# Mutating an antibody Fv against an XRE family regulator

This site asks a binder to cover nonpolar side chains while accommodating the acidic residues and exposed backbone around them. It spans helices and connecting loops of an XRE family transcriptional regulator from Burkholderiales. All structures here, and all verdicts on whether a mutation helps, harms or leaves binding alone, are computed rather than measured.

Target sequence: MQSSRLNPPAQKDLRRAFAEAIVERRNELAVSQEMLAEACDLSVSYVSLLERGQRNLTVYSAAKLAAALGMQTSQLVLLAEAKLKNLKRQ

Starting Fv: VH: QVQLQQPGTDLVKPGASVKLSCKASGYTSNIVFLHWVKQRPGQGLEWIGNILIRNGKTNQNEKFKNKATLTVDKSSSTAYMHLSSLTSEDSAVYYCAIYYRGEEYWGQGTTLTVSS VL: DIVMTQSQKFMSTSVGDRVSVTCKASQNIGSYLAWYQQKPGQSPKALIYSASNRFSGVPDRFTGSGSGTDFTLTISDVQSEDLTEYFCEQGYARPLTFGGGTKLEIK

This is the structural model for those sequences.
Amino acid sequence: MQSSRLNPPAQKDLRRAFAEAIVERRNELAVSQEMLAEACDLSVSYVSLLERGQRNLTVYSAAKLAAALGMQTSQLVLLAEAKLKNLKRQ
Amino acid sequence: QVQLQQPGTDLVKPGASVKLSCKASGYTSNIVFLHWVKQRPGQGLEWIGNILIRNGKTNQNEKFKNKATLTVDKSSSTAYMHLSSLTSEDSAVYYCAIYYRGEEYWGQGTTLTVSS
Amino acid sequence: DIVMTQSQKFMSTSVGDRVSVTCKASQNIGSYLAWYQQKPGQSPKALIYSASNRFSGVPDRFTGSGSGTDFTLTISDVQSEDLTEYFCEQGYARPLTFGGGTKLEIK
């Protein structure tokens, strides 16, 4: 069994990980920030802040973004966790 | 379960226009973006563009900007691609595709033949 | 446009073997690479996204690897149903572009 002590990622690293996951998926769909924002009923500025790692992603916003990106919320989180792992290795 | 229905074949003459359809069935209210892809034998796959179902906004490959026009009719859950000024180079299989809940759904493709 | 090159149009293999299909991008695309399988007369089926992540229902024998410009789809323990065509797609920049395809044939 691994250590029971919690070791959560830094807030900055988590914001960057989700930003990278959203950017990657949006690019794979060939969708602009404006189109993604319109699909989610979010402002373009909010989507831009998320993609620059300058806003914490709420669970509700994550669900809306995942749906528009053609994925389950859990899949978006998994992609972000993969990005977080790469950040720690660097 | 979402399904995308496309006519199997269409035969047209050079210089004419054609409107290809992609009808969605199943949980269609959750379809957000729809993509079109061209496949010619020996030439591989080419991305044509996509459309936001809610309002019809499109992103298109510049190669197809004067060839293809993408539209959607939300009341019938049907996406359309209008191809103009047809030549033999437009003979291909045309697919529509969507992403929903982590899965990709493709239509069966429409085989378009442009021949006199 | 980003050019995706699959240098081998045909590859011969046998059931039970390990085979690797390669794809090279004309510029750094990070991990924005997908792999597709297409059987004759059928629409493409997505296998791998983000270079190495399997889609739901894709057997473990399919493994994606690589980043930057060089990518590989490896099929371990090849099955008869795997003897078909595979192609890559970059999702880094518009327009989305595809490799020319690699057809696996029985040896």

Numbering is sequential along each chain. Binder residues are marked VH or VL, and the parent is the best design so far.

## 1. VH R54K and VH K57M

In CDR-H2, VH R54 hydrogen-bonds to the target E38 backbone and forms a salt bridge with target D41, while VH K57 pairs with target E34 and E38. With both mutations, predicted affinity rises, and the variant becomes the parent.

VH K54 keeps the arginine's interactions. VH M57 trades salt bridges for packing against target E34, M35 and E38, and VH L52 also reaches target E38. Better packing may compensate for the lost charge, but neither mutation is tested alone.

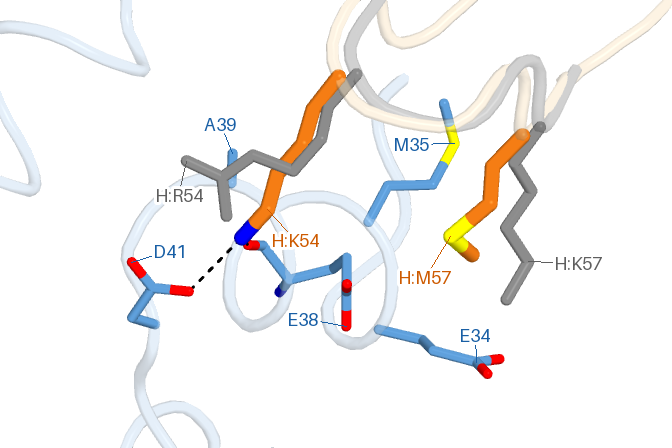
VH K57M and R54K beside target E34, M35, E38 and D41, with old side chains gray, new ones orange and target residues blue. Each close-up shows one of several predicted models, with close polar atoms joined by dashes; only those that persist from model to model count as bonds in the text.

## 2. VH R101Q and VL Y32R

VH R101 in CDR-H3 grazes target G70, M71, Q72 and Q75, and VL Y32 in CDR-L1 rests on target E24 and N27. The pair is predicted to strengthen binding and is carried forward.

VH Q101 makes a backbone-to-backbone hydrogen bond with target G70. VL R32 lies against target E24, while VL S50 loses a backbone hydrogen bond to target E28. A better-seated loop or positive charge near the acidic helix could contribute.

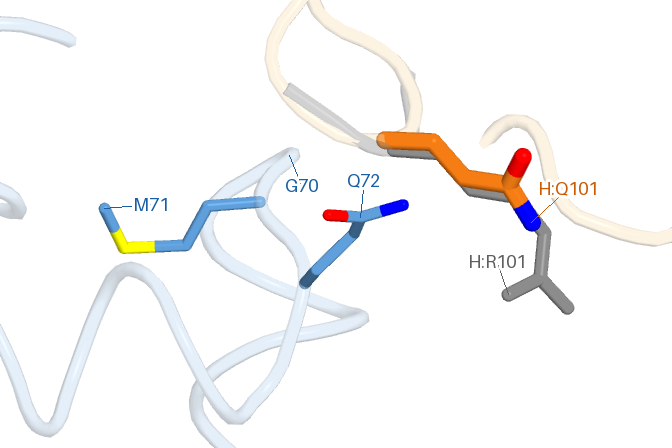
VH R101Q beside target G70, M71 and Q72.

## 3. VH V32I and VH F33Y

Both CDR-H1 residues touch target A68, and VH F33 also covers target V31, M35 and A39. The modelled interaction gets weaker, so the parent stays.

VH I32 keeps its contact. VH Y33 hydrogen-bonds to the target A68 backbone and gains target L29, but leaves target A39. Burying a hydroxyl in this nonpolar patch may cost more than the bond returns, though the bulkier isoleucine could also matter.

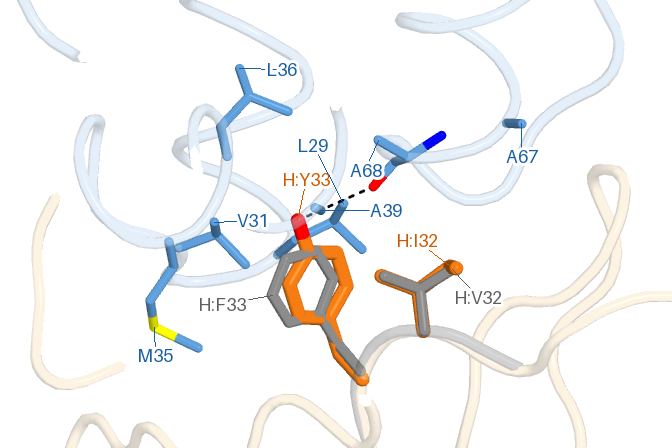
VH F33Y and V32I with target L29, V31, M35, A39 and A68.

## 4. VH L52V and VL Y92V

VH L52 in CDR-H2 sits against target E38 and A39, while VL Y92 in CDR-L3 only skims target N27. Predicted affinity falls sharply, and both mutations are dropped.

VH V52 contacts target M35 instead, and VH M57 loses target E38, although VL R32 gains a salt bridge to target E24. VL V92 remains peripheral. Lost CDR-H2 packing is one possible cause; another is that the tyrosine supports its own loop.

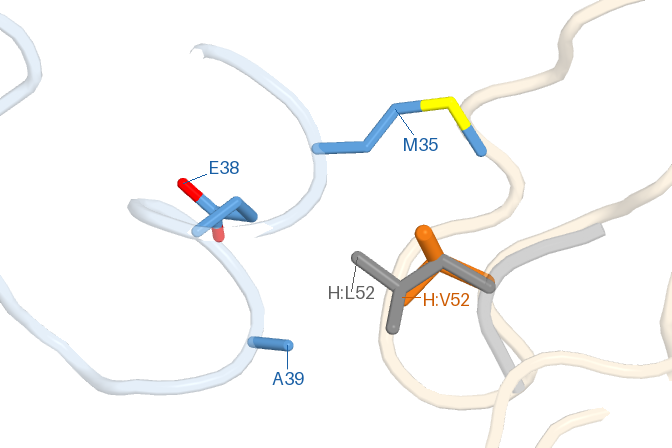
VH L52V with target M35, E38 and A39.

## 5. VH N50F and VL Y92L

VH N50 in CDR-H2 hydrogen-bonds to the backbone of target L29 and A30, and VL Y92 lies at the edge of target N27. This variant is predicted to bind much more weakly and is set aside.

VH F50 presses against target A30, V31 and M35 but cannot supply those hydrogen bonds, probably leaving backbone groups unsatisfied. VL L92 still only brushes the target, yet losing the tyrosine may again contribute.

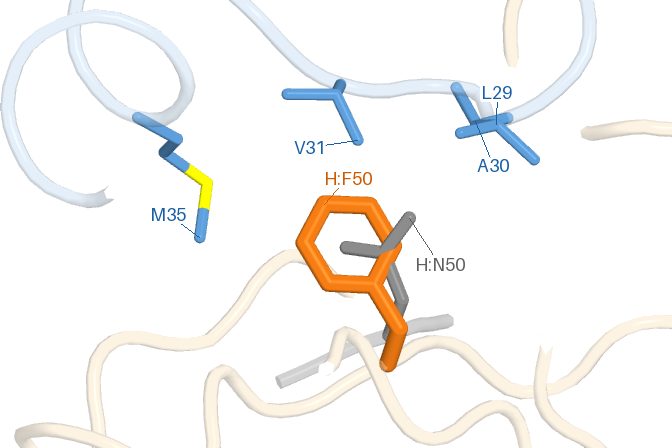
VH N50F with target L29, A30, V31 and M35.

## 6. VH N50R and VH Y100Q

The mutations replace VH N50, the backbone partner of target L29 and A30, and VH Y100, which grazes target G70 from CDR-H3. They are predicted to diminish binding greatly, and the parent stands.

The complex cannot be modelled reliably, so new contacts are unknown. Arginine may be too long for the space that asparagine fills, though VH Y100Q could share responsibility.

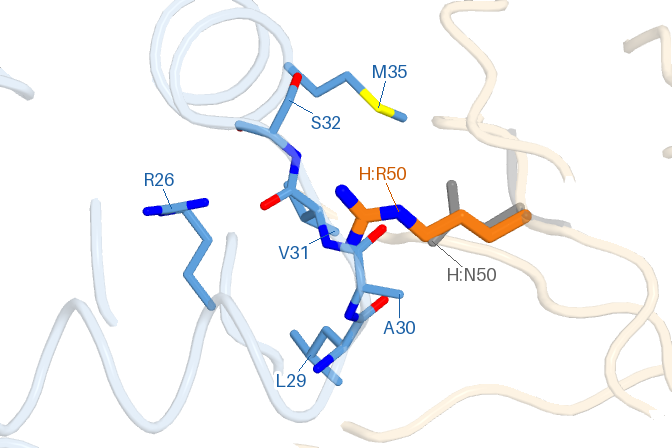
VH N50R, laid onto the parent's pose, near target R26, L29, A30 and M35.

## 7. VH L52S and VL R94N

VH L52 covers target E38 and A39, and VL R94 in CDR-L3 leans on target A30. Predicted affinity is about unchanged, so the parent is kept.

VH S52 scarcely reaches target M35, and VL N94 has no persistent contact. VH K54 gains packing and a hydrogen bond at target A39, perhaps compensating. Leucine thus appears dispensable, which shifts suspicion in variant 4 toward VL Y92V or valine's branched shape.

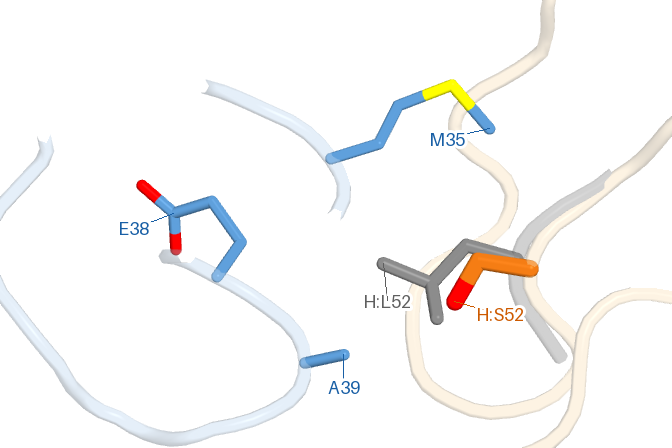
VH L52S with target M35, E38 and A39.

## 8. VH T58I and VH Y99N

VH T58 in CDR-H2 lightly touches target M35, while VH Y99 in CDR-H3 rests on target L29. The modelled interaction holds roughly steady, and the parent does not change.

Both new residues keep those contacts, suggesting that target L29 does not need a ring at VH 99. Elsewhere, VH I31 gains target A39 and A67, VL S31 hydrogen-bonds to target E24, and VH V32 loses target A68.

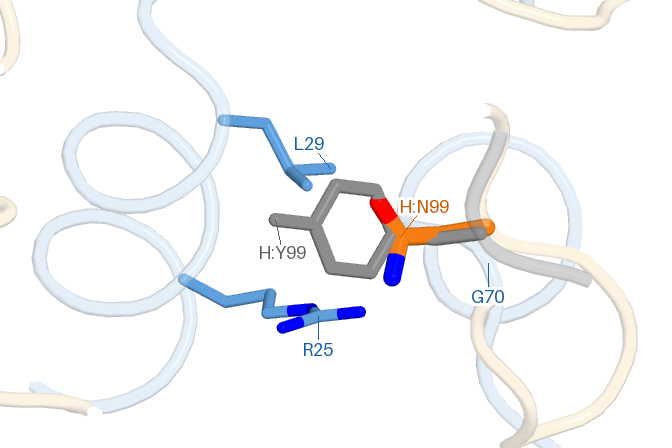
VH Y99N with target R25, L29 and G70.

## 9. VH F33R and VL R94I

VH F33 lies over target V31, M35, A39 and A68, and VL R94 touches target A30. The pair is predicted to weaken binding severely and is discarded.

No dependable binding geometry emerges. Placing a charge on the nonpolar patch is the likelier cause, since VL R94 has already been replaced without an overall penalty.

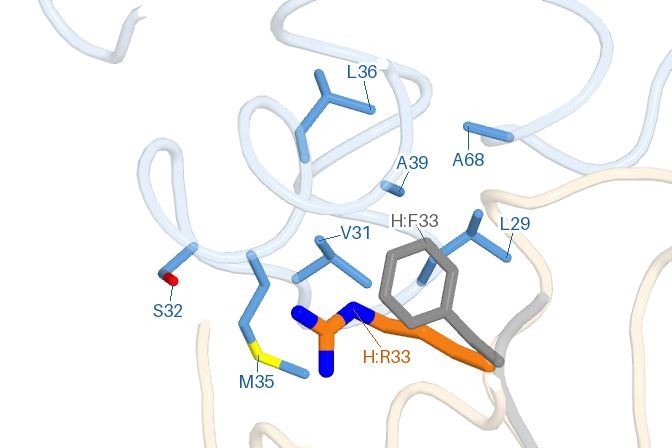
VH F33R, superimposed on the parent's pose, near target V31, M35, A39 and A68.

## 10. VH Y99N and VL R94T

VH Y99 and VL R94 contact neighboring target residues, L29 and A30 respectively. Together the mutations are predicted to boost binding, giving a new parent.

VH N99 retains target L29, while VL T94 hardly reaches target A30. VL S31 gains hydrogen bonds to target E24 and K83, and VL S50 regains its backbone bond to target E28, although VH Q101 loses its bond to target G70. Smaller side chains may let VL settle closer. VH Y99N brings no clear gain in variant 8, so the accompanying mutation seems to matter.

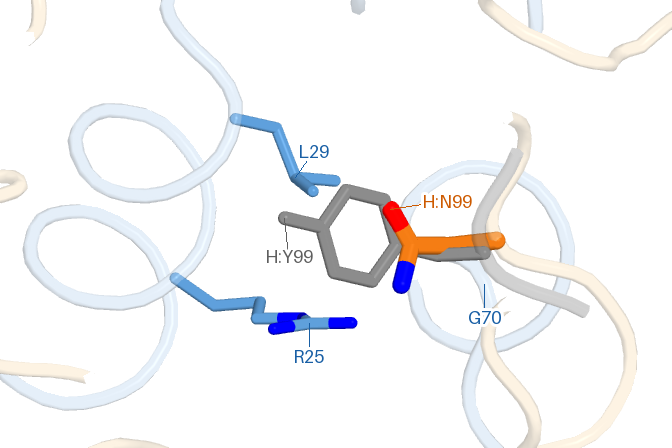
VH Y99N beside target R25, L29 and G70.

## 11. VH K54H and VH E103H

VH K54 engages target D41 and the target E38 backbone, while VH E103 in CDR-H3 skims target G70. Predicted binding is much the same, and neither mutation is kept.

VH H54 makes no lasting contact, and VH H103 stays marginal. VH Q101 recovers its backbone bond to target G70. That may offset the loss, or the salt bridge may be worth little.

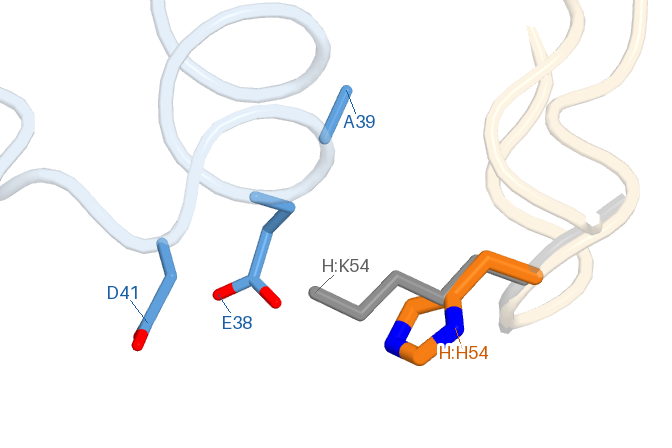
VH K54H with target E38, A39 and D41.

## 12. VH N55Y and VH Q101E

VH N55 in CDR-H2 just reaches target E38, and VH Q101 brushes target G70, M71 and Q72. Predicted affinity falls, leaving the parent in place.

VH Y55 lies against target E38, while VH K54 loses its bonds to target E38 and D41. VH E101 remains loosely engaged. The ring may displace the lysine, and added negative charge may suit this acidic site poorly.

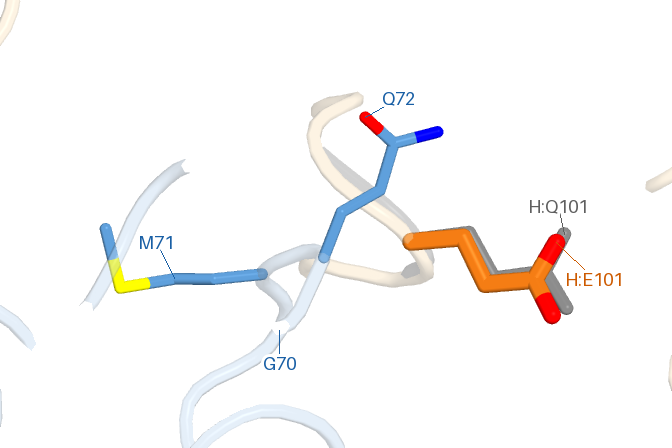
VH Q101E with target G70, M71 and Q72.

## 13. VH M57K and VL S31K

VH M57 spans target E34, M35 and E38, and VL S31 in CDR-L1 hydrogen-bonds to target E24 and K83. The variant is predicted to bind about as tightly as the parent, which stays.

VH K57 keeps the packing and adds salt bridges to target E34 and E38. VL K31 loses the serine's bonds and only grazes target E24 and E28. Gain and loss may cancel.

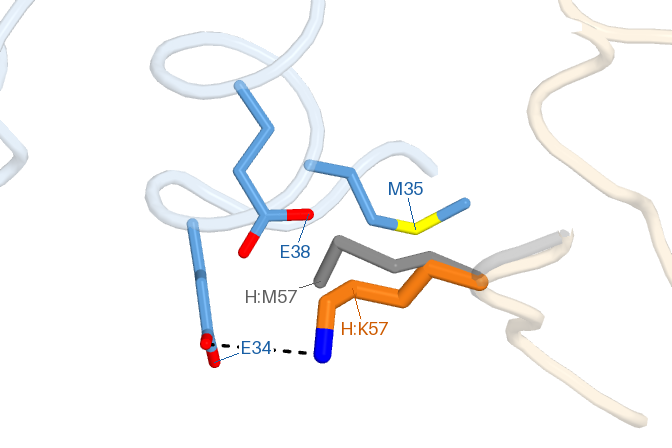
VH M57K with target E34, M35 and E38.

## 14. VH M57K and VH N99V

VH M57 rests on target E34, M35 and E38, and VH N99 on target L29. Here the modelled interaction gets weaker, and the pair is dropped.

VH K57 forms a salt bridge with target E38 but loses target E34. VH V99 touches target L29 and G70. Lysine is tolerated in variant 13, so valine is the likelier cause, though its contacts do not show why.

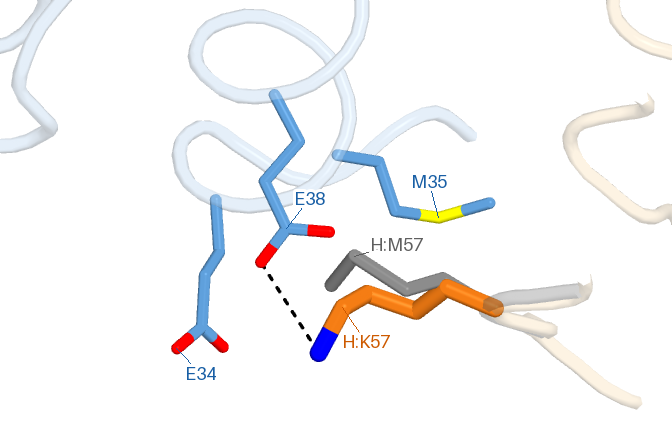
VH M57K beside target E34, M35 and E38.

## 15. VH M57R and VL R32Q

VH M57 covers target E34, M35 and E38, while VL R32 leans on target E24. Predicted affinity stays about level, and the parent is retained.

VH R57 preserves the packing and pairs with target E34 and E38. VL Q32 hydrogen-bonds to the target E24 backbone, but VL S31 loses target E24 and K83, and VL S50 its bond to target E24. Losses on VL may again balance new salt bridges.

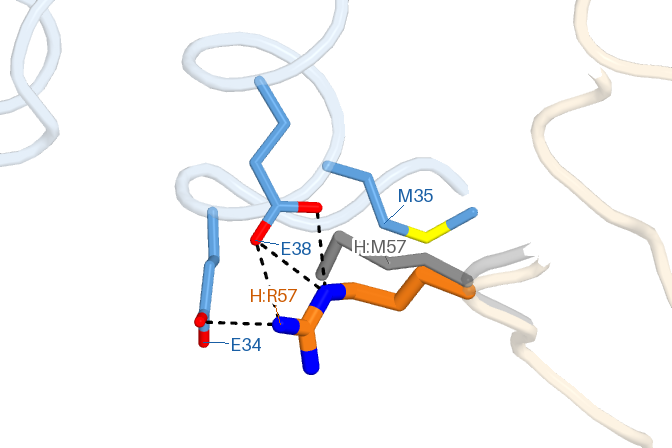
VH M57R with target E34, M35 and E38.

## 16. VH Y100W and VH G102N

In CDR-H3, VH Y100 skims target G70, and VH G102 bonds to it backbone to backbone. Modelled binding is essentially unaltered, so neither mutation is adopted.

VH N102 keeps that bond and reaches target Q75, while VH W100 only brushes target A67 and G70. VH Q101 bonds to target G70, VL R32 gains target E28, and VL Y49 gains target R25. The contacts do not explain the lack of benefit.

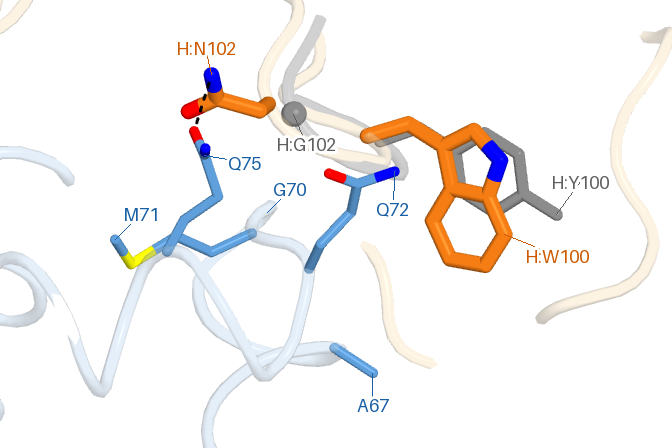
VH G102N and Y100W with target A67, G70, M71, Q72 and Q75.

## What the target wants

Variant 10 is the best overall and is predicted to bind far more tightly than the start. It carries VH R54K, K57M, Y99N and R101Q, with VL Y32R and R94T.

Final Fv: VH: QVQLQQPGTDLVKPGASVKLSCKASGYTSNIVFLHWVKQRPGQGLEWIGNILIKNGMTNQNEKFKNKATLTVDKSSSTAYMHLSSLTSEDSAVYYCAINYQGEEYWGQGTTLTVSS VL: DIVMTQSQKFMSTSVGDRVSVTCKASQNIGSRLAWYQQKPGQSPKALIYSASNRFSGVPDRFTGSGSGTDFTLTISDVQSEDLTEYFCEQGYATPLTFGGGTKLEIK

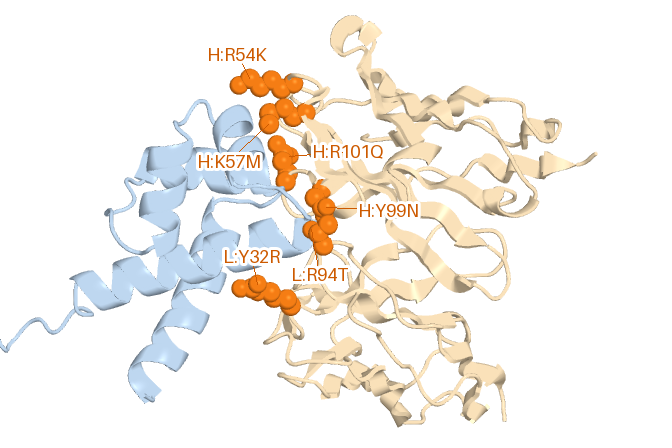
The final complex, with the target pale blue, the binder pale orange and side chains that differ from the start as orange spheres.

Because the mutations come in pairs, preferences at single positions are inferences. The predictions favor a nonpolar ring at VH 33 over target V31, M35 and A39, and a compact amide at VH 50 for the backbone of target L29 and A30. VH H35, W47 and N59 and VL L96 surround the same stretch but are untested.

Along target E34 to E38, they favor a long side chain at VH 57, neutral or positive. At VH 99, asparagine serves well against target L29. Small hydrogen-bonding residues, VL S31 and S50, appear to suit the region of target E24 and E28, while the VH 102 backbone holds target G70. VH 52, VH 54 and VL 94 can give up contacts in some combinations.

The predictions argue against bulky replacements at VH 50 and a hydroxyl or charge at VH 33, and less certainly against aliphatic replacements for VL Y92, valine at VH 52 or 99, and VH N55Y with Q101E. Extra salt bridges or packing do not reliably raise predicted affinity.